# Designing a minibinder for CarH

The target is CarH, a bacterial helix-turn-helix transcriptional repressor. The sequence shown may be a single domain of it.

Target sequence: MRRSPLYNGGSMSIGAVSALTGVEVHTLRYWEKEFSEFLKPKRTGGKQRRYSADDVTLILEIKRLLKQEMYSIAGARRVLAQSYRDSTSARTAA

Starting binder, 90 residues: GLELWPDEELYRLAGRFARALSEMRRLSTDGAERAEIARHKTFLIRMVRVYKRHKRAGEREDERAIRNLLVTVLADLEEYAREFRRRMAQ

Predicted structure:
Amino acid sequence: MRRSPLYNGGSMSIGAVSALTGVEVHTLRYWEKEFSEFLKPKRTGGKQRRYSADDVTLILEIKRLLKQEMYSIAGARRVLAQSYRDSTSARTAA
Amino acid sequence: GLELWPDEELYRLAGRFARALSEMRRLSTDGAERAEIARHKTFLIRMVRVYKRHKRAGEREDERAIRNLLVTVLADLEEYAREFRRRMAQ
Repeated sequence: MRRSPLYNGGSMSIGAVSALTGVEVHTLRYWEKEFSEFLKPKRTGGKQRRYSADDVTLILEIKRLLKQEMYSIAGARRVLAQSYRDSTSARTAA
Repeated sequence: GLELWPDEELYRLAGRFARALSEMRRLSTDGAERAEIARHKTFLIRMVRVYKRHKRAGEREDERAIRNLLVTVLADLEEYAREFRRRMAQ
């Protein structure tokens, strides 16, 4: 039995995500392309993008890296890739 | 859990966490940590504001999704605050 069904909770439109993150819609579309290995919003019927809670968290991290830390796109990708590897490795570390 | 709470109770809880995050930021002496705490607070406040806006507009799918996110974030912030307090007690 699953402890939490929140993974299958609702999804957010690009407009809602824009409002939540303060990132303009056209920038979100650009980041979807530039960070496609991490940011993969689902498409439901009608081709509308639907963003998960994890997608919103990732968008906020991308915003921080590019706008506050002044990383290039390539640099931000490296940081995100390292974070993913660290997350996976932390499960097996003593 | 929190997903079953009335909206007004969630708003009250969010208010309590916003104040707790302000206090945690005041107590923190690490610049990166202070910035992180500030980001959590900013996102929490924005999330409640956006939730109320979508609810008023009758945008049911977005409203539901934002509410689910709010519930998730509040649970995460509870653990975050608990860990902060544990560390400060050492």

The site includes a hydrophobic patch (target M12, L20, V56 and L60), an N-terminal loop, and the basic residues R50, K63 and R64. Binder helices 2 and 3 lie across it. All structures and binding effects here come from computation, not experiment. Mutations are always in the binder, and each variant is built on and compared with the reference, the best design so far.

## Around the hydrophobic patch

Problem: Binder F43 rests on target V56 and L60, and L69 on target M12, A53 and V56. Do F to Y at position 43 and L to I at position 69 reduce predicted binding?

Solution: Yes, sharply, and no reliable pose emerges. A hydroxyl may be costly to bury here, or branching near the backbone may spoil the fit.

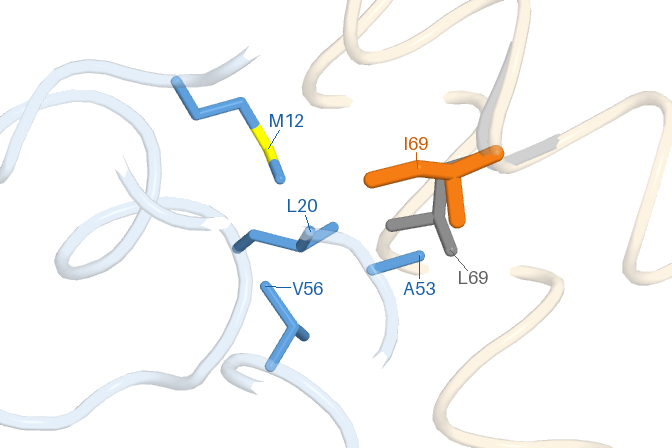
L to I at position 69 near target M12, L20, A53 and V56, with the old side chain gray, the new one orange and target residues blue. Here and below, any dashes link polar atoms that lie close in one sampled model; some don't hold up in repeat predictions, and the text doesn't count them.

Problem: Binder I66 contacts target M12 and L20, beside L69. Which way does predicted affinity move with I to Y at position 66 and L to I at position 69?

Solution: Steeply downward, with the pose uncertain. Tyrosine may crowd the patch, though the isoleucine shared with the previous variant is also suspect.

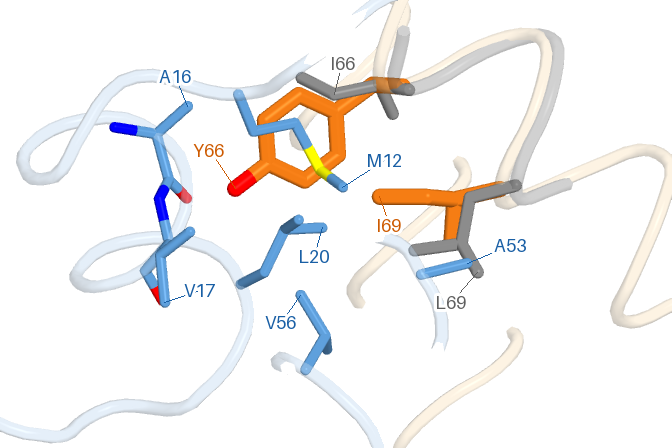
I to Y at position 66 and L to I at position 69, overlaid on the reference pose near target M12, L20 and V56.

Problem: Binder V50 contacts target A19 and L20. Binder D62 hydrogen-bonds to target S13, touches A16 and salt-bridges R50. Do V to I at position 50 and D to V at position 62 weaken binding?

Solution: Yes, in the prediction, which gives no dependable pose. Valine cannot replace aspartate's polar bonds, a plausible but unisolated cause.

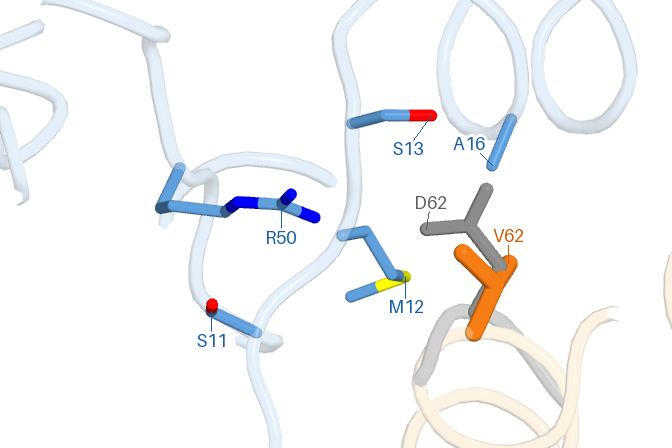
D to V at position 62, overlaid on the reference pose near target S13, A16 and R50.

Problem: Binder A65 lies against target G10, S11 and M12, and I66 against target M12 and L20. Predict the effect of A to D at position 65 and I to V at position 66 on complex formation.

Solution: It is predicted to be strongly disfavoured, and placement is unclear. Aspartate may force charge against the loop, while valine may underfill the patch.

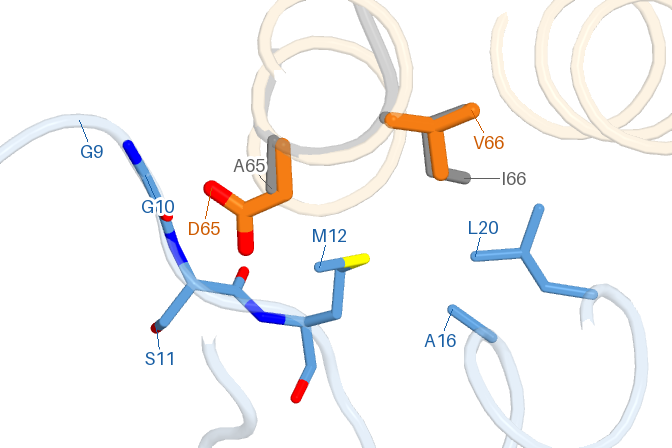
A to D at position 65 and I to V at position 66, overlaid on the reference pose near target G10, S11, M12 and L20.

Problem: Binder H40 has no steady target contact, while V50 meets target A19 and L20. Do H to N at position 40 and V to T at position 50 weaken the interaction?

Solution: No, the modelled interaction tightens, and this variant becomes the reference. T50, shaped like valine, keeps both contacts, N40 makes no lasting one, and binder E61 gains packing against target R50. These contacts do not reveal which mutation helps.

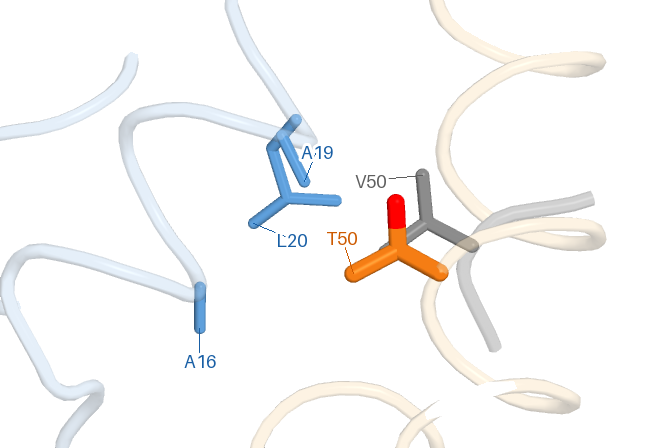
V to T at position 50 beside target A16, A19 and L20.

## The basic rim and neighbouring contacts

Problem: Binder R46 lies on target L20 and T21, near the like-charged K63. Binder I66 contacts target M12 and L20. Do R to K at position 46 and I to V at position 66 reduce predicted binding?

Solution: Yes, greatly, leaving no trustworthy pose. Both side chains shrink, perhaps covering target L20 less well.

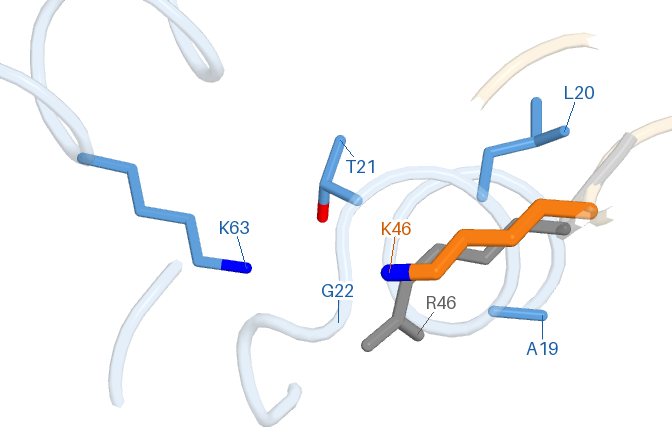
R to K at position 46 near target L20, T21 and K63.

Problem: Binder R39 lies against target R64 and hydrogen-bonds to Q68, while R46 covers target L20 and T21. Where does predicted affinity go with R to L at position 39 and R to K at position 46?

Solution: Far downward, without a settled pose. Leucine removes a like-charge pairing but cannot bond to target Q68. The lysine may also contribute.

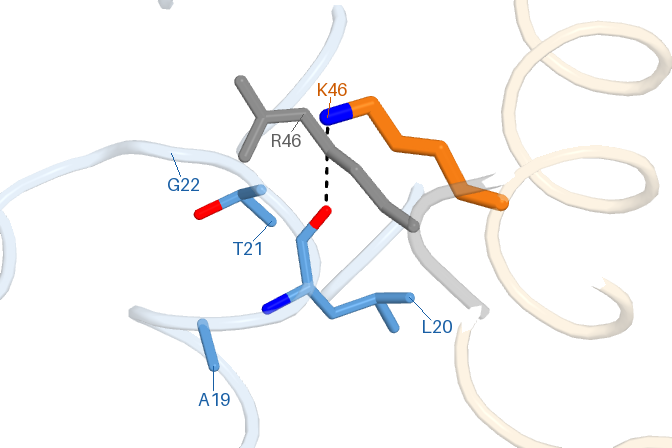
R to K at position 46 near target A19, L20, T21 and G22.

Problem: Binder R46 contacts target L20 and T21, and A65 contacts target G10 and S11. Do R to F at position 46 and A to R at position 65 weaken binding?

Solution: Yes, the predicted loss is large and the pose unresolved. A rigid ring may replace arginine poorly, or position 65 may lack room for a long side chain.

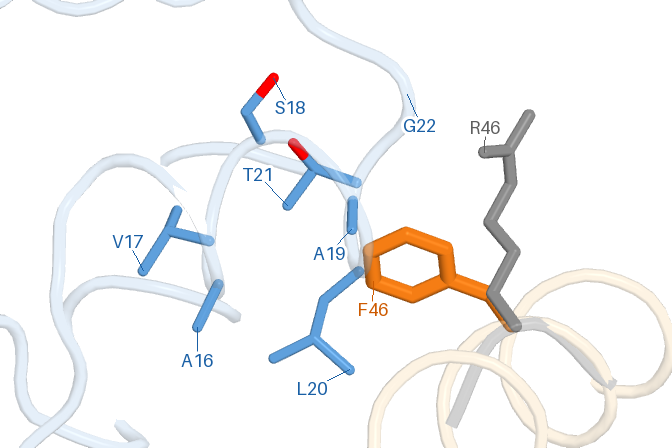
R to F at position 46, overlaid on the reference pose near target A19, L20 and T21.

## The target's loops and A16

Problem: Binder R64 has no steady target contact, and N68 grazes target Y7, G9 and G10. Predict how R to L at position 64 and N to L at position 68 affect complex formation.

Solution: It is predicted to be disfavoured. Binder L64 stays off the target, and L68 only brushes target N8. Exposed loop backbone probably suits an amide better than leucine.

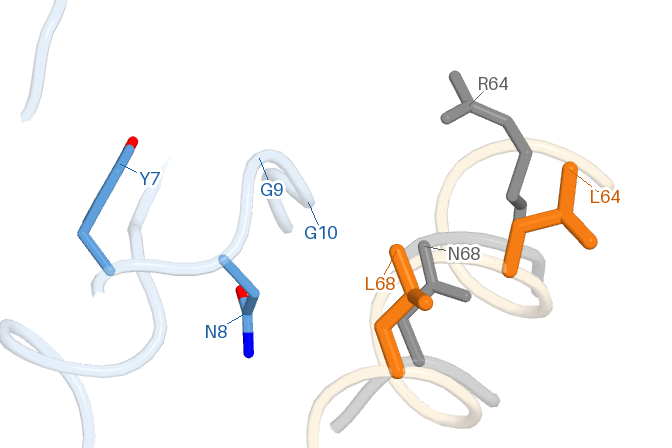
R to L at position 64 and N to L at position 68, with target Y7, N8, G9 and G10.

Problem: Binder E61 salt-bridges target R50, and D76 skims target R3. Do E to S at position 61 and D to Y at position 76 weaken the interaction?

Solution: Yes, markedly in the model, which cannot place the binder reliably. Both mutations remove negative charge near a target arginine, a likely cost.

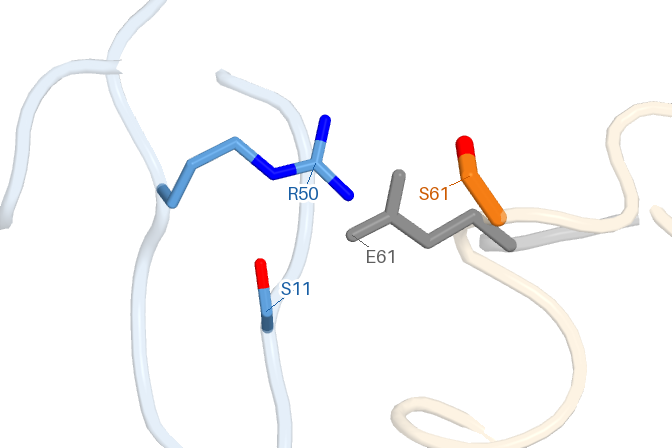
E to S at position 61 near target S11 and R50.

Problem: Binder H54 rests on target A16. Does H to Y at position 54 reduce binding?

Solution: No, predicted binding rises greatly, and this variant is the new reference. Y54 keeps the packing and adds a hydrogen bond to the backbone of target A16. Its longer reach and hydroxyl probably explain the gain.

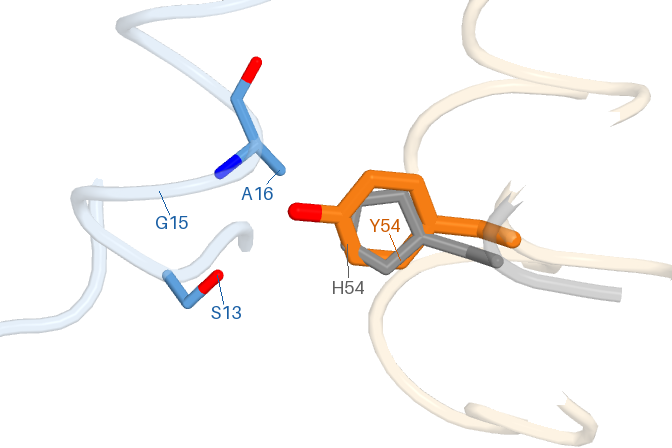
H to Y at position 54 beside target S13, G15 and A16.

Problem: Binder E61 and D62 both salt-bridge target R50, and hydrogen-bond to target S11 and S13 respectively. Which way does predicted affinity move with E to N at position 61 and D to P at position 62?

Solution: Sharply downward, with no credible pose. Both charges vanish, and proline may also distort the helix.

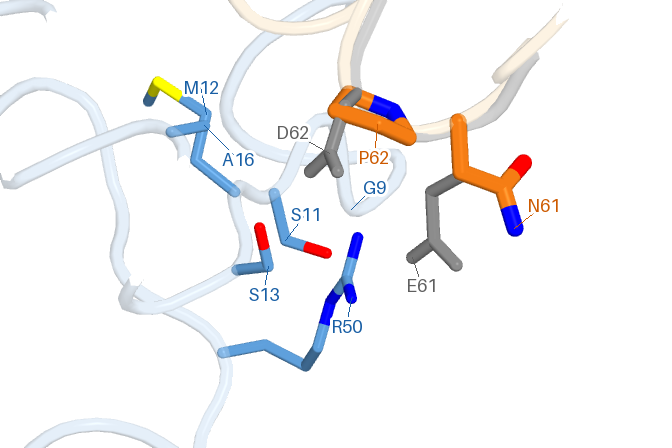
E to N at position 61 and D to P at position 62, overlaid on the reference pose near target S11, S13 and R50.

Problem: Binder F43 now spans target L20, V56 and L60, while E61 engages target S11 and R50. Do F to S at position 43 and E to D at position 61 weaken binding?

Solution: Yes, severely in the prediction, and the pose is uncertain. Serine probably leaves the patch uncovered, and aspartate may fall short of its partners.

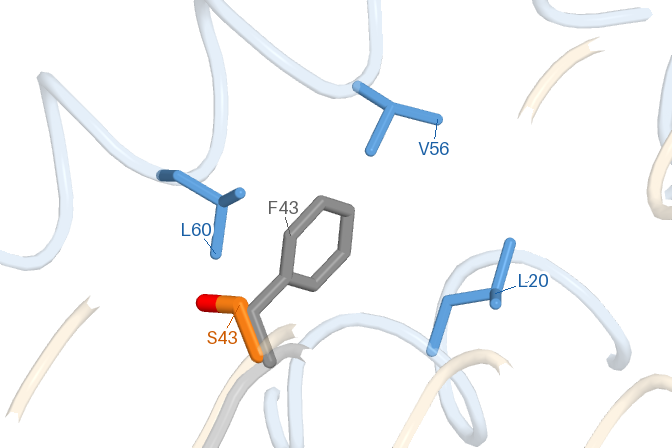
F to S at position 43, overlaid on the reference pose near target L20, V56 and L60.

Problem: Binder Y54 packs against target A16 and bonds to its backbone. Predict the effect of Y to L at position 54 on complex formation.

Solution: It is predicted to be disfavoured. L54 scarcely reaches target A16, the hydrogen bond disappears, and binder A65 loses target M12. Hydrophobicity alone seems insufficient here.

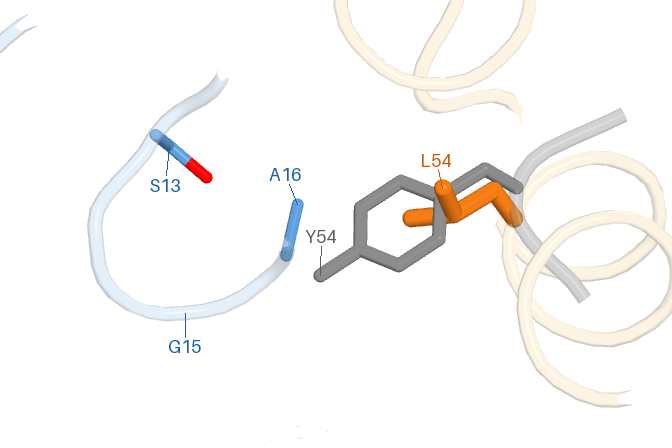
Y to L at position 54 beside target S13, G15 and A16.

## Across the site

Problem: Binder R39 contacts target R64 and Q68, and E61 contacts target S11 and R50. Do R to H at position 39 and E to D at position 61 weaken the interaction?

Solution: Yes, the predicted weakening is large. H39 settles on target L60 instead, and D61 loses the salt bridge and just grazes target S11. Both seem too short for the old bonds, and a new bond from binder Y54 to target G15's backbone does not compensate.

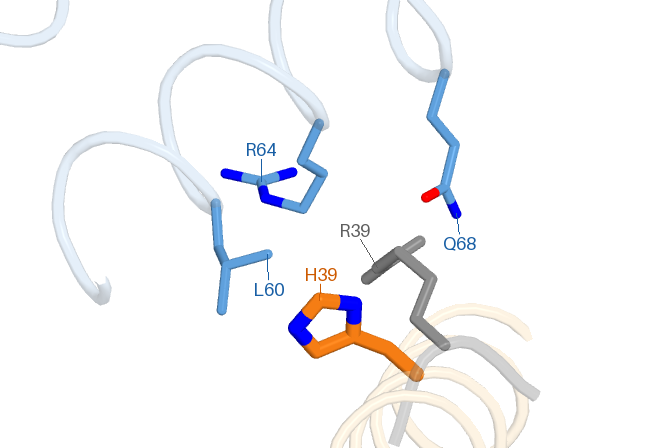
R to H at position 39 near target L60, R64 and Q68.

Problem: Binder R39 bonds to target Q68, and A65 fits against target G10, S11 and M12. Do R to H at position 39 and A to S at position 65 reduce predicted binding?

Solution: Yes, greatly. H39 again shifts to target L60, and binder Y54 again bonds to target G15. S65 gains a bond to target S11's backbone but loses M12. The recurring loss of the Q68 bond is suspect, though never isolated.

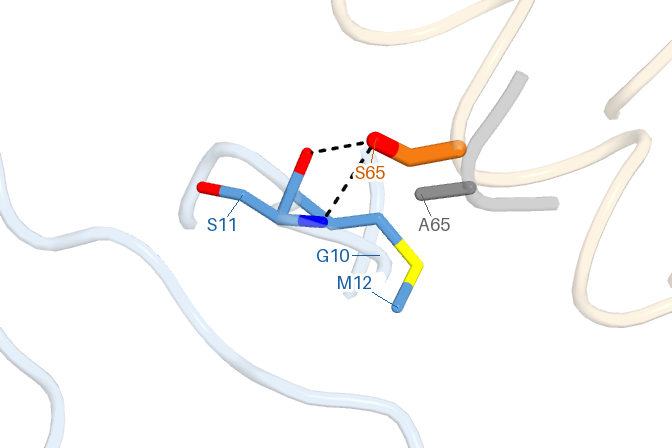
A to S at position 65 beside target G10, S11 and M12.

Problem: Binder M47 contacts target L20, while V73 has no steady target contact. Where does predicted affinity go with M to A at position 47 and V to T at position 73?

Solution: Upward, and the reference takes both mutations. A47 hardly meets target L20, and T73 stays off the target. Binder L69 gains packing on target L20 and V56, and N68 bonds to target G9's backbone, though D62 loses target A16. Removing bulk may let helix 3 seat better, but neither mutation is tested alone.

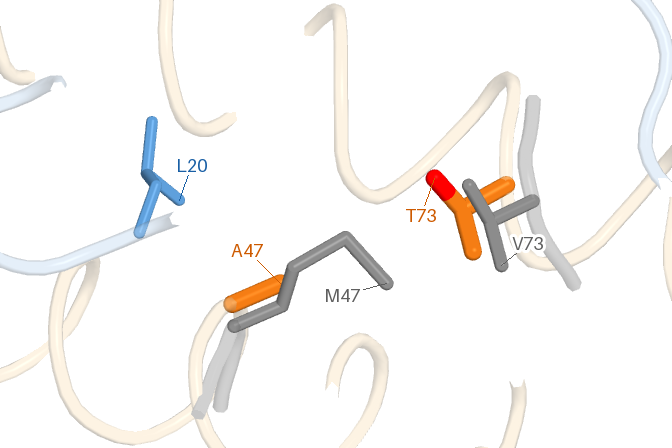
M to A at position 47 and V to T at position 73, with target L20.

Problem: Binder E61 hydrogen-bonds to target S11 and both packs against and salt-bridges R50. Does E to M at position 61 weaken binding?

Solution: Yes, heavily in the model. M61 keeps the packing but neither polar bond. Binder R46, A65 and N68 also lose contacts with target G22, M12 and G9 respectively. This single mutation suggests the carboxylate anchors the wider interface.

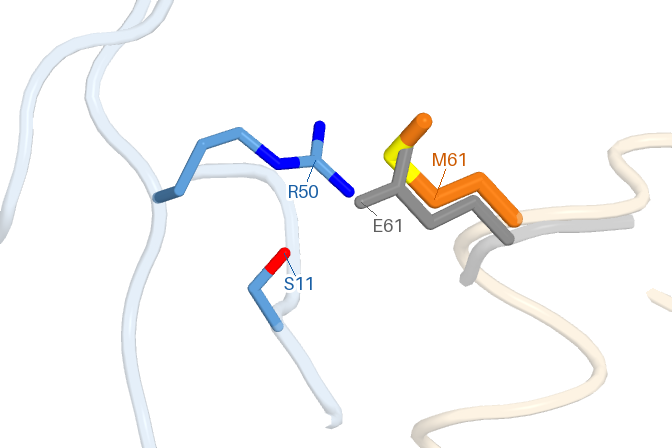
E to M at position 61 beside target S11 and R50.

Problem: Binder E36 touches target M1. Predict the effect of E to Y at position 36 on complex formation.

Solution: It is predicted to be about unchanged, so the reference stays. Y36 makes no steady target contact, suggesting that the contact with M1 matters little.

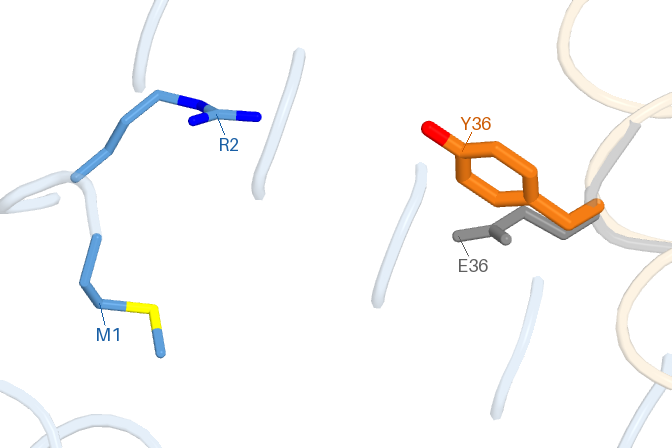
E to Y at position 36 near target M1 and R2.

## What the target wants

The best design carries H to N at position 40, M to A at 47, V to T at 50, H to Y at 54 and V to T at 73. Its interface is confidently modelled, and its predicted binding far exceeds the starting binder's.

Final sequence: GLELWPDEELYRLAGRFARALSEMRRLSTDGAERAEIARNKTFLIRAVRTYKRYKRAGEREDERAIRNLLVTTLADLEEYAREFRRRMAQ

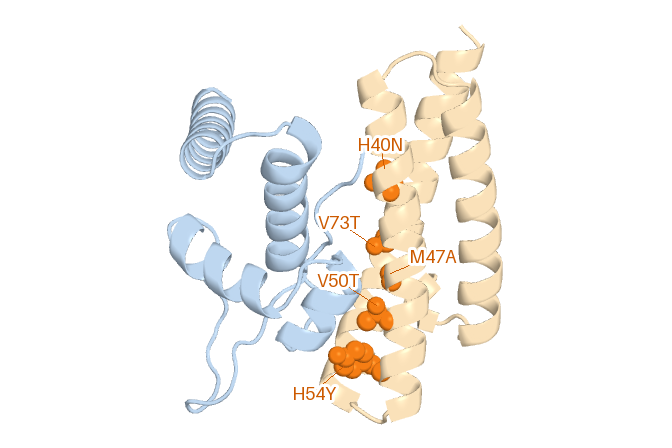
The final complex, with the target pale blue, the binder pale orange and side chains that differ from the start as orange spheres.

The predictions most clearly favour two binder residues, each tested alone: glutamate at position 61, reaching target S11 and R50, and tyrosine at 54, bonding to target A16's backbone. Nonpolar replacements lose ground at both.

Paired mutations give less certain guidance. They favour keeping binder F43, I66 and L69 on the hydrophobic patch, small A65 against the loop, D62 at target S13 and R50, and N68 beside the loop backbone. Binder R39 and R46 appear worth keeping despite nearby positive charges, perhaps for their reach. Threonine at 50 and alanine at 47 suit the edge of target L20, while position 36 looks tolerant.

The predictions argue against removing the acidic groups facing target R50, shortening side chains that reach polar partners, and placing polar or ill-fitting groups on the hydrophobic patch.